# Reading a nanobody's interface with a YkuD domain

The surface this nanobody covers on its target, a bacterial YkuD domain-containing protein, is made mostly of strands, along with both ends of the chain. It mixes hydrophobic side chains with charged ones. The binder's CDR2 lies along one stretch of strand, CDR3 reaches the chain ends, and CDR1 and the framework add contacts nearby.

Target sequence: MGLVFLIKSIKSDLAEGYLIWPEMGLESQAISGPYGKGELPNGIYNVPRSGLMNKYGKKGFCDLSGNCWFQYIEPQFITDRTELGIHPDGNVPGTLGCIGLLDSDTNSWLEAFKSLPNGHIESLEVVEHYT

Starting binder: QVQLVETGGGLVQAGGSLRLSCAASGNIDNIIVMGWYRQAPGKQRELVAAILILGITEYADSVQGRFTISRDNAKNAVYLQMNSLTPEDTAVYFCNAIRLGRGPTRRIEDYWGQGTQVTVSS

Here is the predicted structure of the unmutated complex.
Amino acid sequence: MGLVFLIKSIKSDLAEGYLIWPEMGLESQAISGPYGKGELPNGIYNVPRSGLMNKYGKKGFCDLSGNCWFQYIEPQFITDRTELGIHPDGNVPGTLGCIGLLDSDTNSWLEAFKSLPNGHIESLEVVEHYT
Amino acid sequence: QVQLVETGGGLVQAGGSLRLSCAASGNIDNIIVMGWYRQAPGKQRELVAAILILGITEYADSVQGRFTISRDNAKNAVYLQMNSLTPEDTAVYFCNAIRLGRGPTRRIEDYWGQGTQVTVSS
Repeated sequence: MGLVFLIKSIKSDLAEGYLIWPEMGLESQAISGPYGKGELPNGIYNVPRSGLMNKYGKKGFCDLSGNCWFQYIEPQFITDRTELGIHPDGNVPGTLGCIGLLDSDTNSWLEAFKSLPNGHIESLEVVEHYT
Repeated sequence: QVQLVETGGGLVQAGGSLRLSCAASGNIDNIIVMGWYRQAPGKQRELVAAILILGITEYADSVQGRFTISRDNAKNAVYLQMNSLTPEDTAVYFCNAIRLGRGPTRRIEDYWGQGTQVTVSS
């Protein structure tokens, strides 16, 4: 149980795919990259409830409906990547490696993260699945 | 384990239509994607169409606008409506399900049906 970012393509450091959270009935088109070091690495990440942040006024973390948030994710493997998260893709397409949700209204994702109990650590797997 | 059973294949004239069905049974919790792949003789298996739990769809360019994938979550079934068929659509069509495994180390699990033959005559 948990989230999966199912990467369907990577071109010029831009990963495109789907973020899926089956238990919450959520699925969305999502990206990672191309800025900085490009897309986040494949692997298992912790998703601590305590890592959910309000990003009011920070347009790079807001969808078109005004939901502004960032969910920290912690790699469970050795990597030089830091400060990775899940958030709405902002006005400028692309991210520095975080998973950017492409929905114009991400409220259902925000409410799902808010619904996690205090101290809960959810799981995310980032995986490439090419056809 | 997940079992997938395809039905609806057969012989059809060019320009005709077929509807494929695939029913999933067994341990069907956490199936996140269902879809159809096809393989013609001497060719690699290729994606035809896929559908996610809430209805996001993906189609191969060669079938876009002619084929429609749909999903009945209550029946754990996926359907492929194939219209305007051409001889180039002749292949064995396989149902696919991608399941997200449970436990502390989650892994994507692929399940495949045995396939159903579609033959489009000129």

Numbering runs sequentially along each chain and follows no antibody scheme. All structures here are computed, and each change in binding is a model's judgment of the interface, never a measurement. Every mutant is built on and compared with the template, meaning the best design up to that point. Replacements are always in the binder.

## Where CDR2 and CDR3 meet the strands

Binder L52, in CDR2, rests against target Y18, I20 and E27. In the L52->A variant, predicted recognition of the target is much poorer than in the template. The model cannot place this mutant reliably, so there are no new contacts to read. Alanine probably leaves a gap where leucine meets the hydrophobic Y18 and I20.

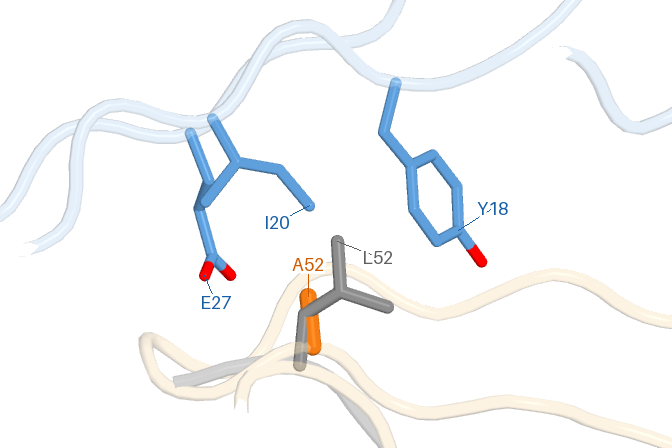
L52->A with target Y18, I20 and E27; close-ups show the old side chain in gray, the new one in orange and target residues in blue. Only one of the repeated predictions is pictured each time, with dashes for its possible hydrogen bonds; a bond that most other predictions lack is treated as absent in the text.

L100->F puts an aromatic ring in CDR3, where leucine touches target V4 and P22. Computationally, this mutant binds comparably to the template and is not kept. The ring retains V4 and trades P22 for G2, apparently an even exchange.

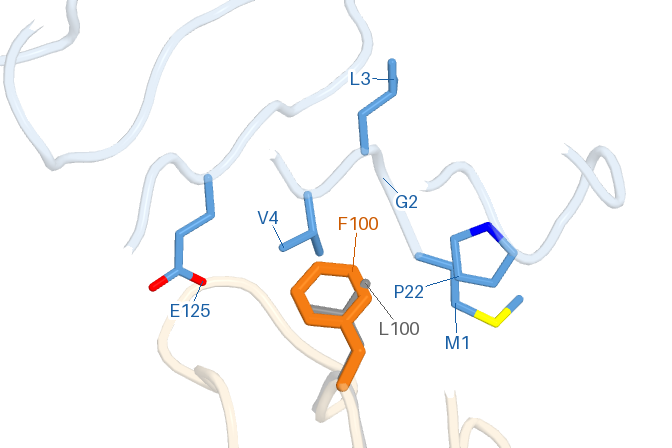
L100->F with target M1, G2, V4 and P22.

L52->F/I98->F/R106->K alters L52 again, along with I98, which lies against target H129, and R106, which touches target G2 and hydrogen-bonds to S123 and the M1 backbone. The predicted effect is unfavorable for binding. No dependable pose emerges. The rings may crowd the interface, or lysine may miss arginine's bonds, but these causes cannot be separated.

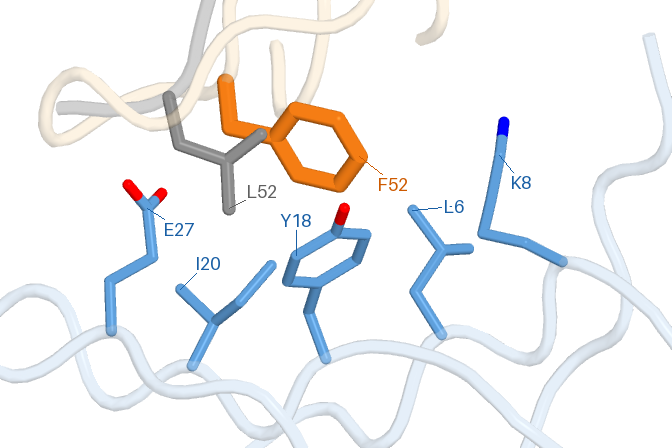
L52->F with target K8, Y18, I20 and E27.

E58->I replaces a CDR2 glutamate that only grazes target K8 and Y18. I'd call it a predicted winner for binding, and it becomes the template. Isoleucine settles against both residues, while binder R107 gains contact with target E125 and R106 leaves G2. A nearby lysine might seem to call for an acid, but its hydrocarbon stem and the tyrosine ring likely suit a nonpolar partner better.

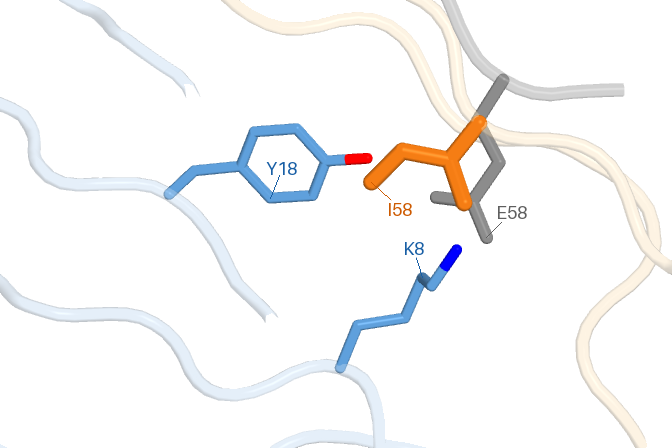
E58->I with target K8 and Y18.

In this template, binder L100 touches target M1 and V4. Assessed against the target, L100->Y gives a predicted gain in affinity and is carried forward. Tyrosine covers M1, G2 and V4 and hydrogen-bonds to the G2 backbone. Elsewhere, binder N30 reaches target M1, I32 reaches P22, and Y37 bonds to H129. Since phenylalanine was neutral, the hydroxyl is the likely advantage, though the two were tried on different templates.

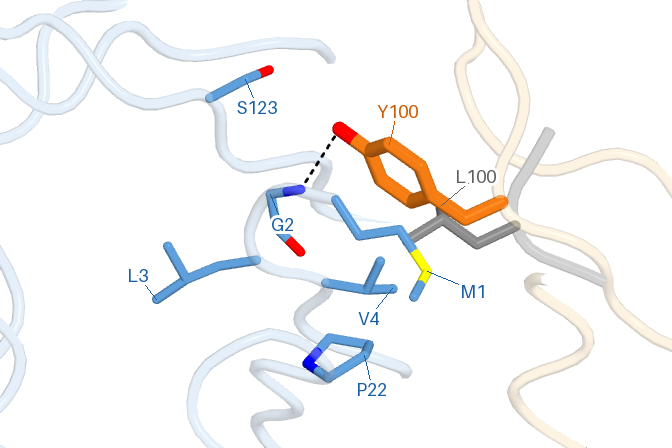
L100->Y with target M1, G2, V4 and P22.

A50->P/N96->R/Y100->H changes that tyrosine and two marginal residues: A50 skims target Y130, and N96 skims H129. Predicted recognition is far poorer than in the template, and the model finds no trustworthy arrangement of the pair. Proline could distort the start of CDR2, arginine could be too bulky, and histidine could fall short of G2, but none is tested alone.

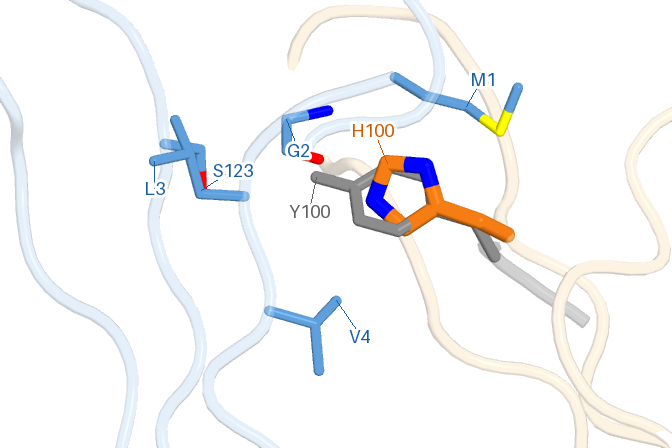
Y100->H, laid onto the template's pose, with target M1, G2 and V4.

L52->Y brings tyrosine to the leucine's site against target Y18, I20 and E27. Computationally, this mutant binds very unfavorably compared with the template, and its placement is uncertain. Alanine also did badly here, so the site seems to need a particular size and shape. Tyrosine's success at position 100 does not transfer.

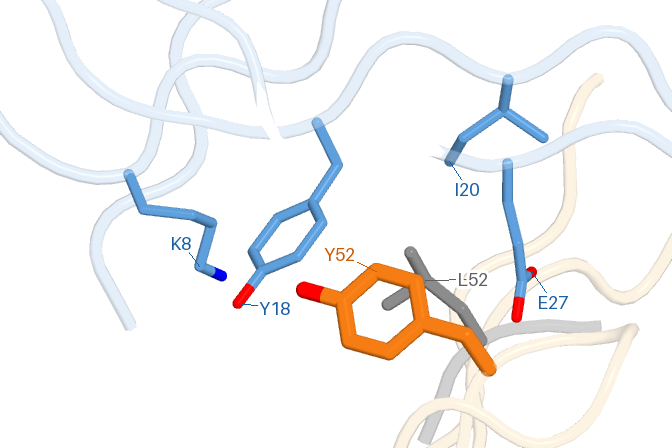
L52->Y with target K8, Y18, I20 and E27.

## The strand around target E125 and the CDR2 turn

Binder I108, in CDR3, lies across target V4 and V127 and makes a backbone hydrogen bond to E125. The predicted effect of I108->A is strongly unfavorable, and no reliable pose results. Alanine can still offer its backbone, so the likelier loss is the hydrophobic bulk that bridges the valines and steadies the loop.

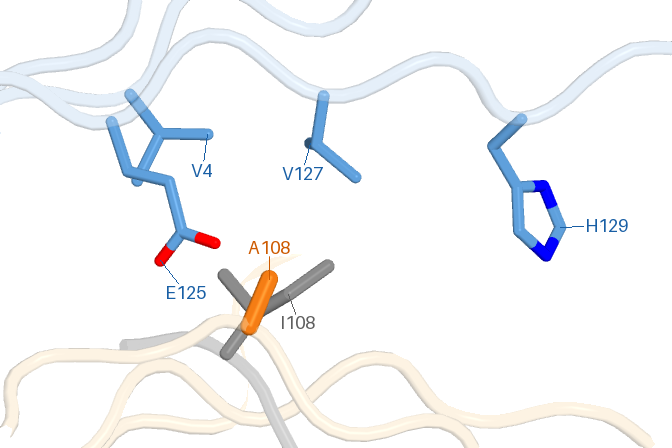
I108->A with target V4, E125, V127 and H129.

L54->T/I56->T/R106->K mainly concerns the CDR2 turn. L54 covers target G25, L26 and E27, I56 covers Y18, E27 and S28, and both bond to E27 through the backbone. R106 now only brushes target I44, E125, V127 and H129. I'd call this mutant a heavy predicted loser. The threonines hydrogen-bond to E27 but touch nothing else, binder I53 and G55 lose their backbone bonds to it, and K106 stays peripheral. The new polar contacts probably fail to repay the lost packing and backbone pairing, although lysine's share is unknown.

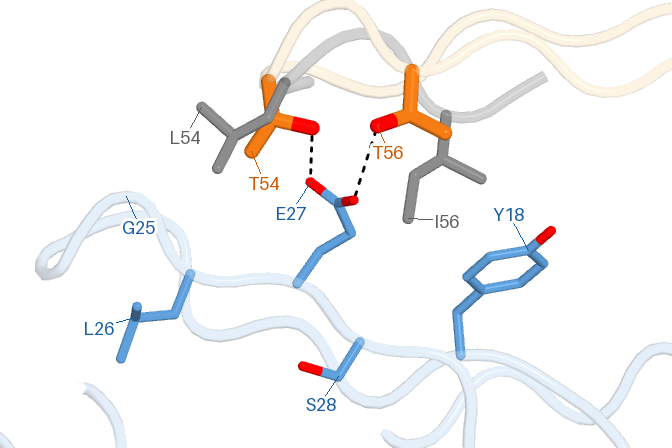
L54->T/I56->T with target Y18, G25, L26, E27 and S28.

N96->T/R106->W/I108->V combines replacements at the loosely engaged N96 and R106 with a shortening of the isoleucine over target V4 and V127. The mutant shows a large predicted loss in affinity. V108 keeps the isoleucine's partners, T96 makes no consistent contact, and W106 merely grazes E125. Binder Y37 and R107 lose their hydrogen bonds to target H129 and S123, respectively, and I58 leaves Y130. This suggests a wider shift that cannot be pinned on one replacement.

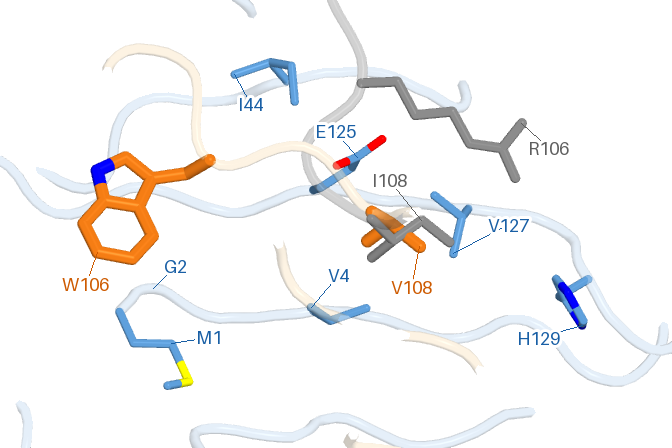
R106->W/I108->V with target V4, I44, E125 and V127.

## Around the target's chain ends

Binder N30, in CDR1, touches target M1. In the N30->L variant, predicted recognition is poorer than in the template. Leucine touches M1 too, so the contacts do not explain the decline. Pairing a greasy side chain with methionine is evidently no guarantee of improvement.

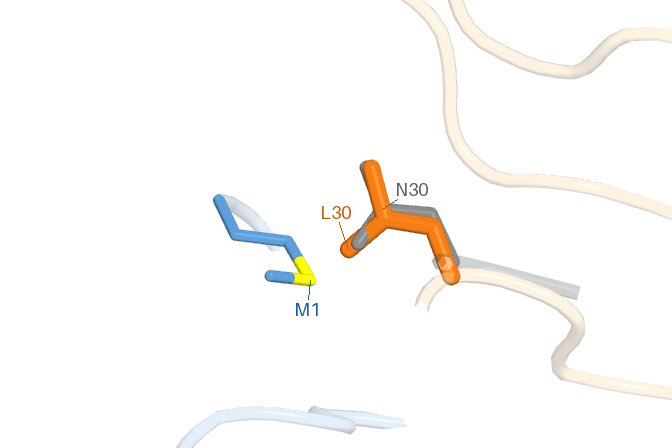
N30->L with target M1.

R107->S shortens a CDR3 arginine that leans on target I44 and E125, hydrogen-bonds to S123, and bonds through its backbone to E125. Computationally, this mutant binds unfavorably compared with the template. Serine keeps only a faint touch on E125. Arginine probably suits the site because it combines a long stem for packing with a positive, hydrogen-bonding tip near an acid.

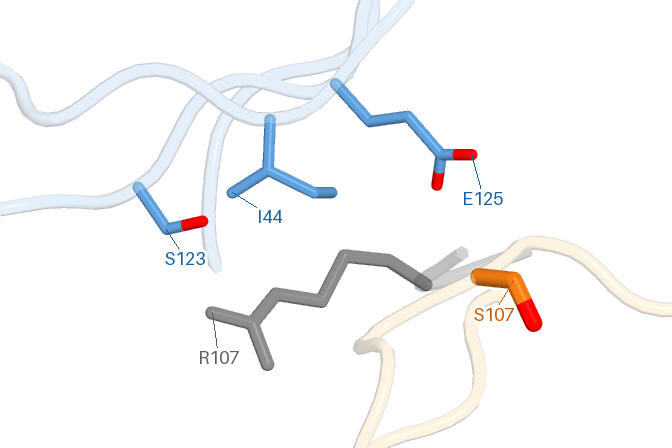
R107->S with target I44, S123 and E125.

I98->S makes polar a CDR3 residue that sits against target L6 and H129. The predicted effect is strongly unfavorable. Serine hydrogen-bonds to H129 but gives up the packing, while binder L47 and I58 lose target Y130 and R107 loses its packing with E125. Isoleucine appears to support the surrounding interface in a way that a small polar group cannot.

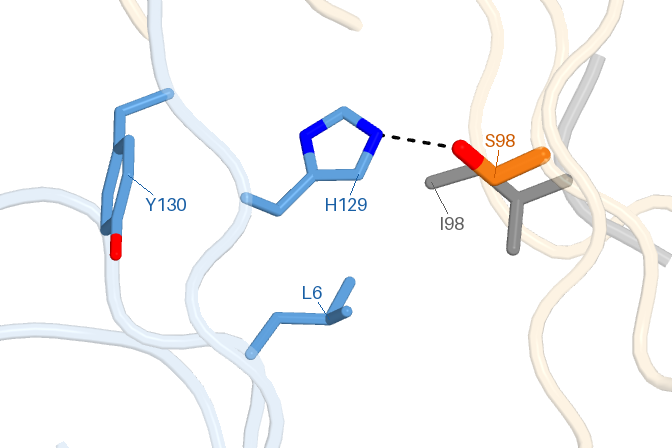
I98->S with target L6, H129 and Y130.

## CDR2 and the flanks of CDR3

L52->D puts an acid in place of the leucine touching target Y18, I20 and E27. I'd call it a predicted loser by a wide margin. The model offers no dependable complex, but burying a negative charge beside I20 and the like-charged E27 should be costly.

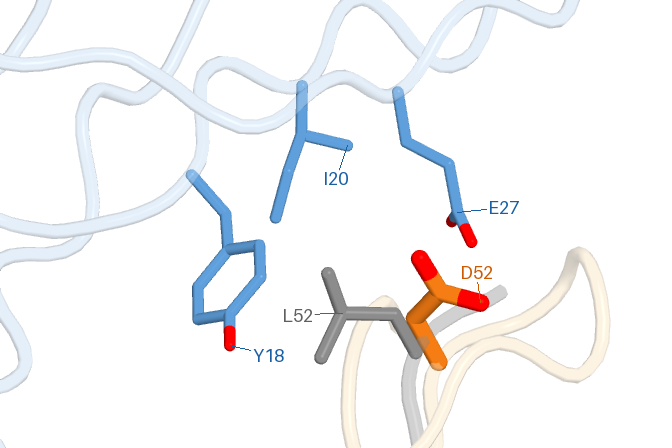
L52->D, laid onto the template's pose, with target Y18, I20 and E27.

A50->L/Y100->M/T105->L replaces the alanine near target Y130, the tyrosine bonded to G2, and a threonine that skims target I44 and E125. The result is a predicted loss in affinity. L50 reaches target K8 and binder Y37 bonds to it, but I58 loses K8, and Y37 and L47 lose Y130. L105 remains marginal. M100 touches G2, V4 and P22 without a hydrogen bond, which fits a role for tyrosine's hydroxyl without proving it.

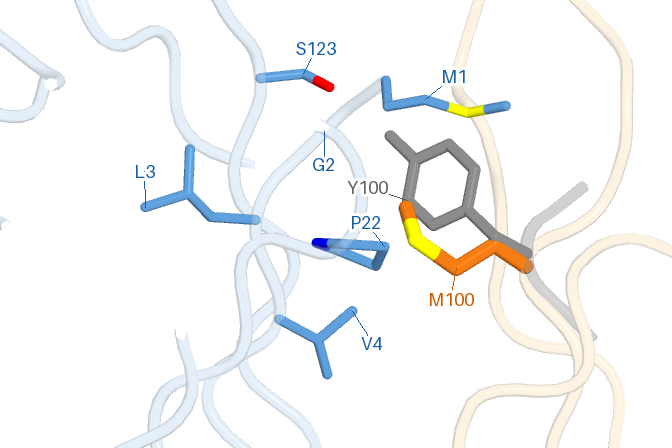
Y100->M with target M1, G2, V4 and P22.

A50->G/L54->F/R106->S changes the same alanine, the leucine over target G25, L26 and E27, and the arginine loosely near E125. Predicted recognition is greatly improved over the template, and all three replacements are kept. F54 preserves the leucine's contacts, including the backbone bond, and extends to target P22. S106 hydrogen-bonds to E125, while G50 has no lasting contact. Binder Y37 gains target K8 and T131, although L47 and I58 leave Y130 and D110 loses packing with H129. A ring against proline and a short hydrogen-bond donor are both plausible gains, but no mutant isolates either.

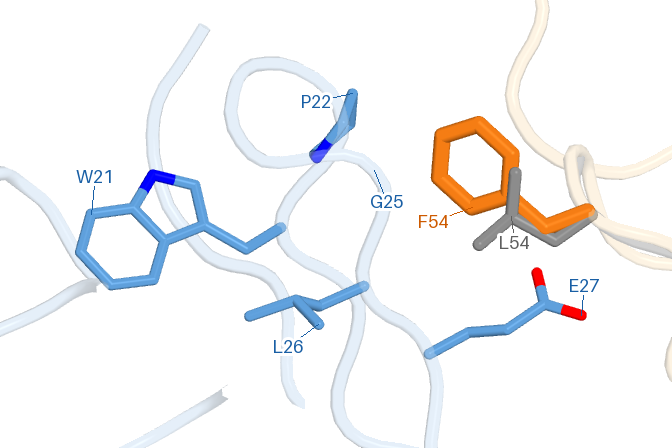
L54->F with target W21, P22, G25, L26 and E27.

## What the surface asks of a binder

The best design carries A50->G/L54->F/E58->I/L100->Y/R106->S. It is predicted to bind far better than the starting binder, and its interface is modelled with confidence.

Final binder: QVQLVETGGGLVQAGGSLRLSCAASGNIDNIIVMGWYRQAPGKQRELVAGILIFGITIYADSVQGRFTISRDNAKNAVYLQMNSLTPEDTAVYFCNAIRYGRGPTSRIEDYWGQGTQVTVSS

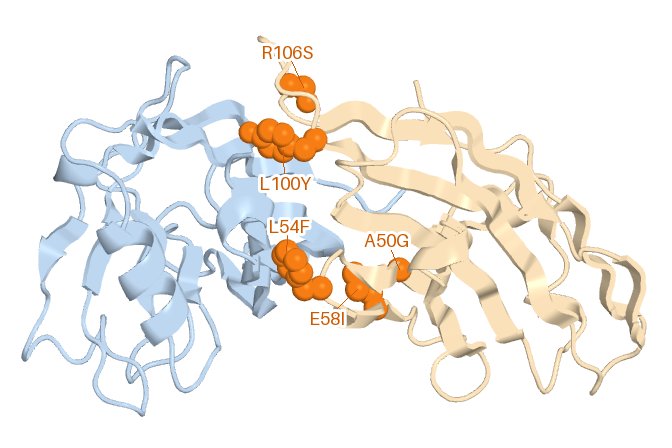
The whole final complex, with the target in pale blue, the binder in pale orange and side chains that differ from the start as orange spheres.

The predictions favor well-fitted hydrophobic side chains at the core: leucine at binder position 52 against target Y18 and I20, isoleucine at 98 against L6 and H129, and isoleucine at 108 across V4 and V127. Isoleucine is also preferred to glutamate at 58, beside target K8 and Y18. Binder residues 53 to 56 hold target E27 through backbone bonds, apparently helped by nonpolar side chains at 54 and 56.

Polar groups are favored where they add to packing, as with binder Y100 at target G2 and R107 at S123 and E125. Asparagine is preferred to leucine at 30, for unclear reasons. G50, F54 and S106 are supported only as a set.

The predictions argue against making position 52 small, aromatic or acidic, against shrinking 98, 107 or 108, and against giving up hydrophobic contact to gain a hydrogen bond.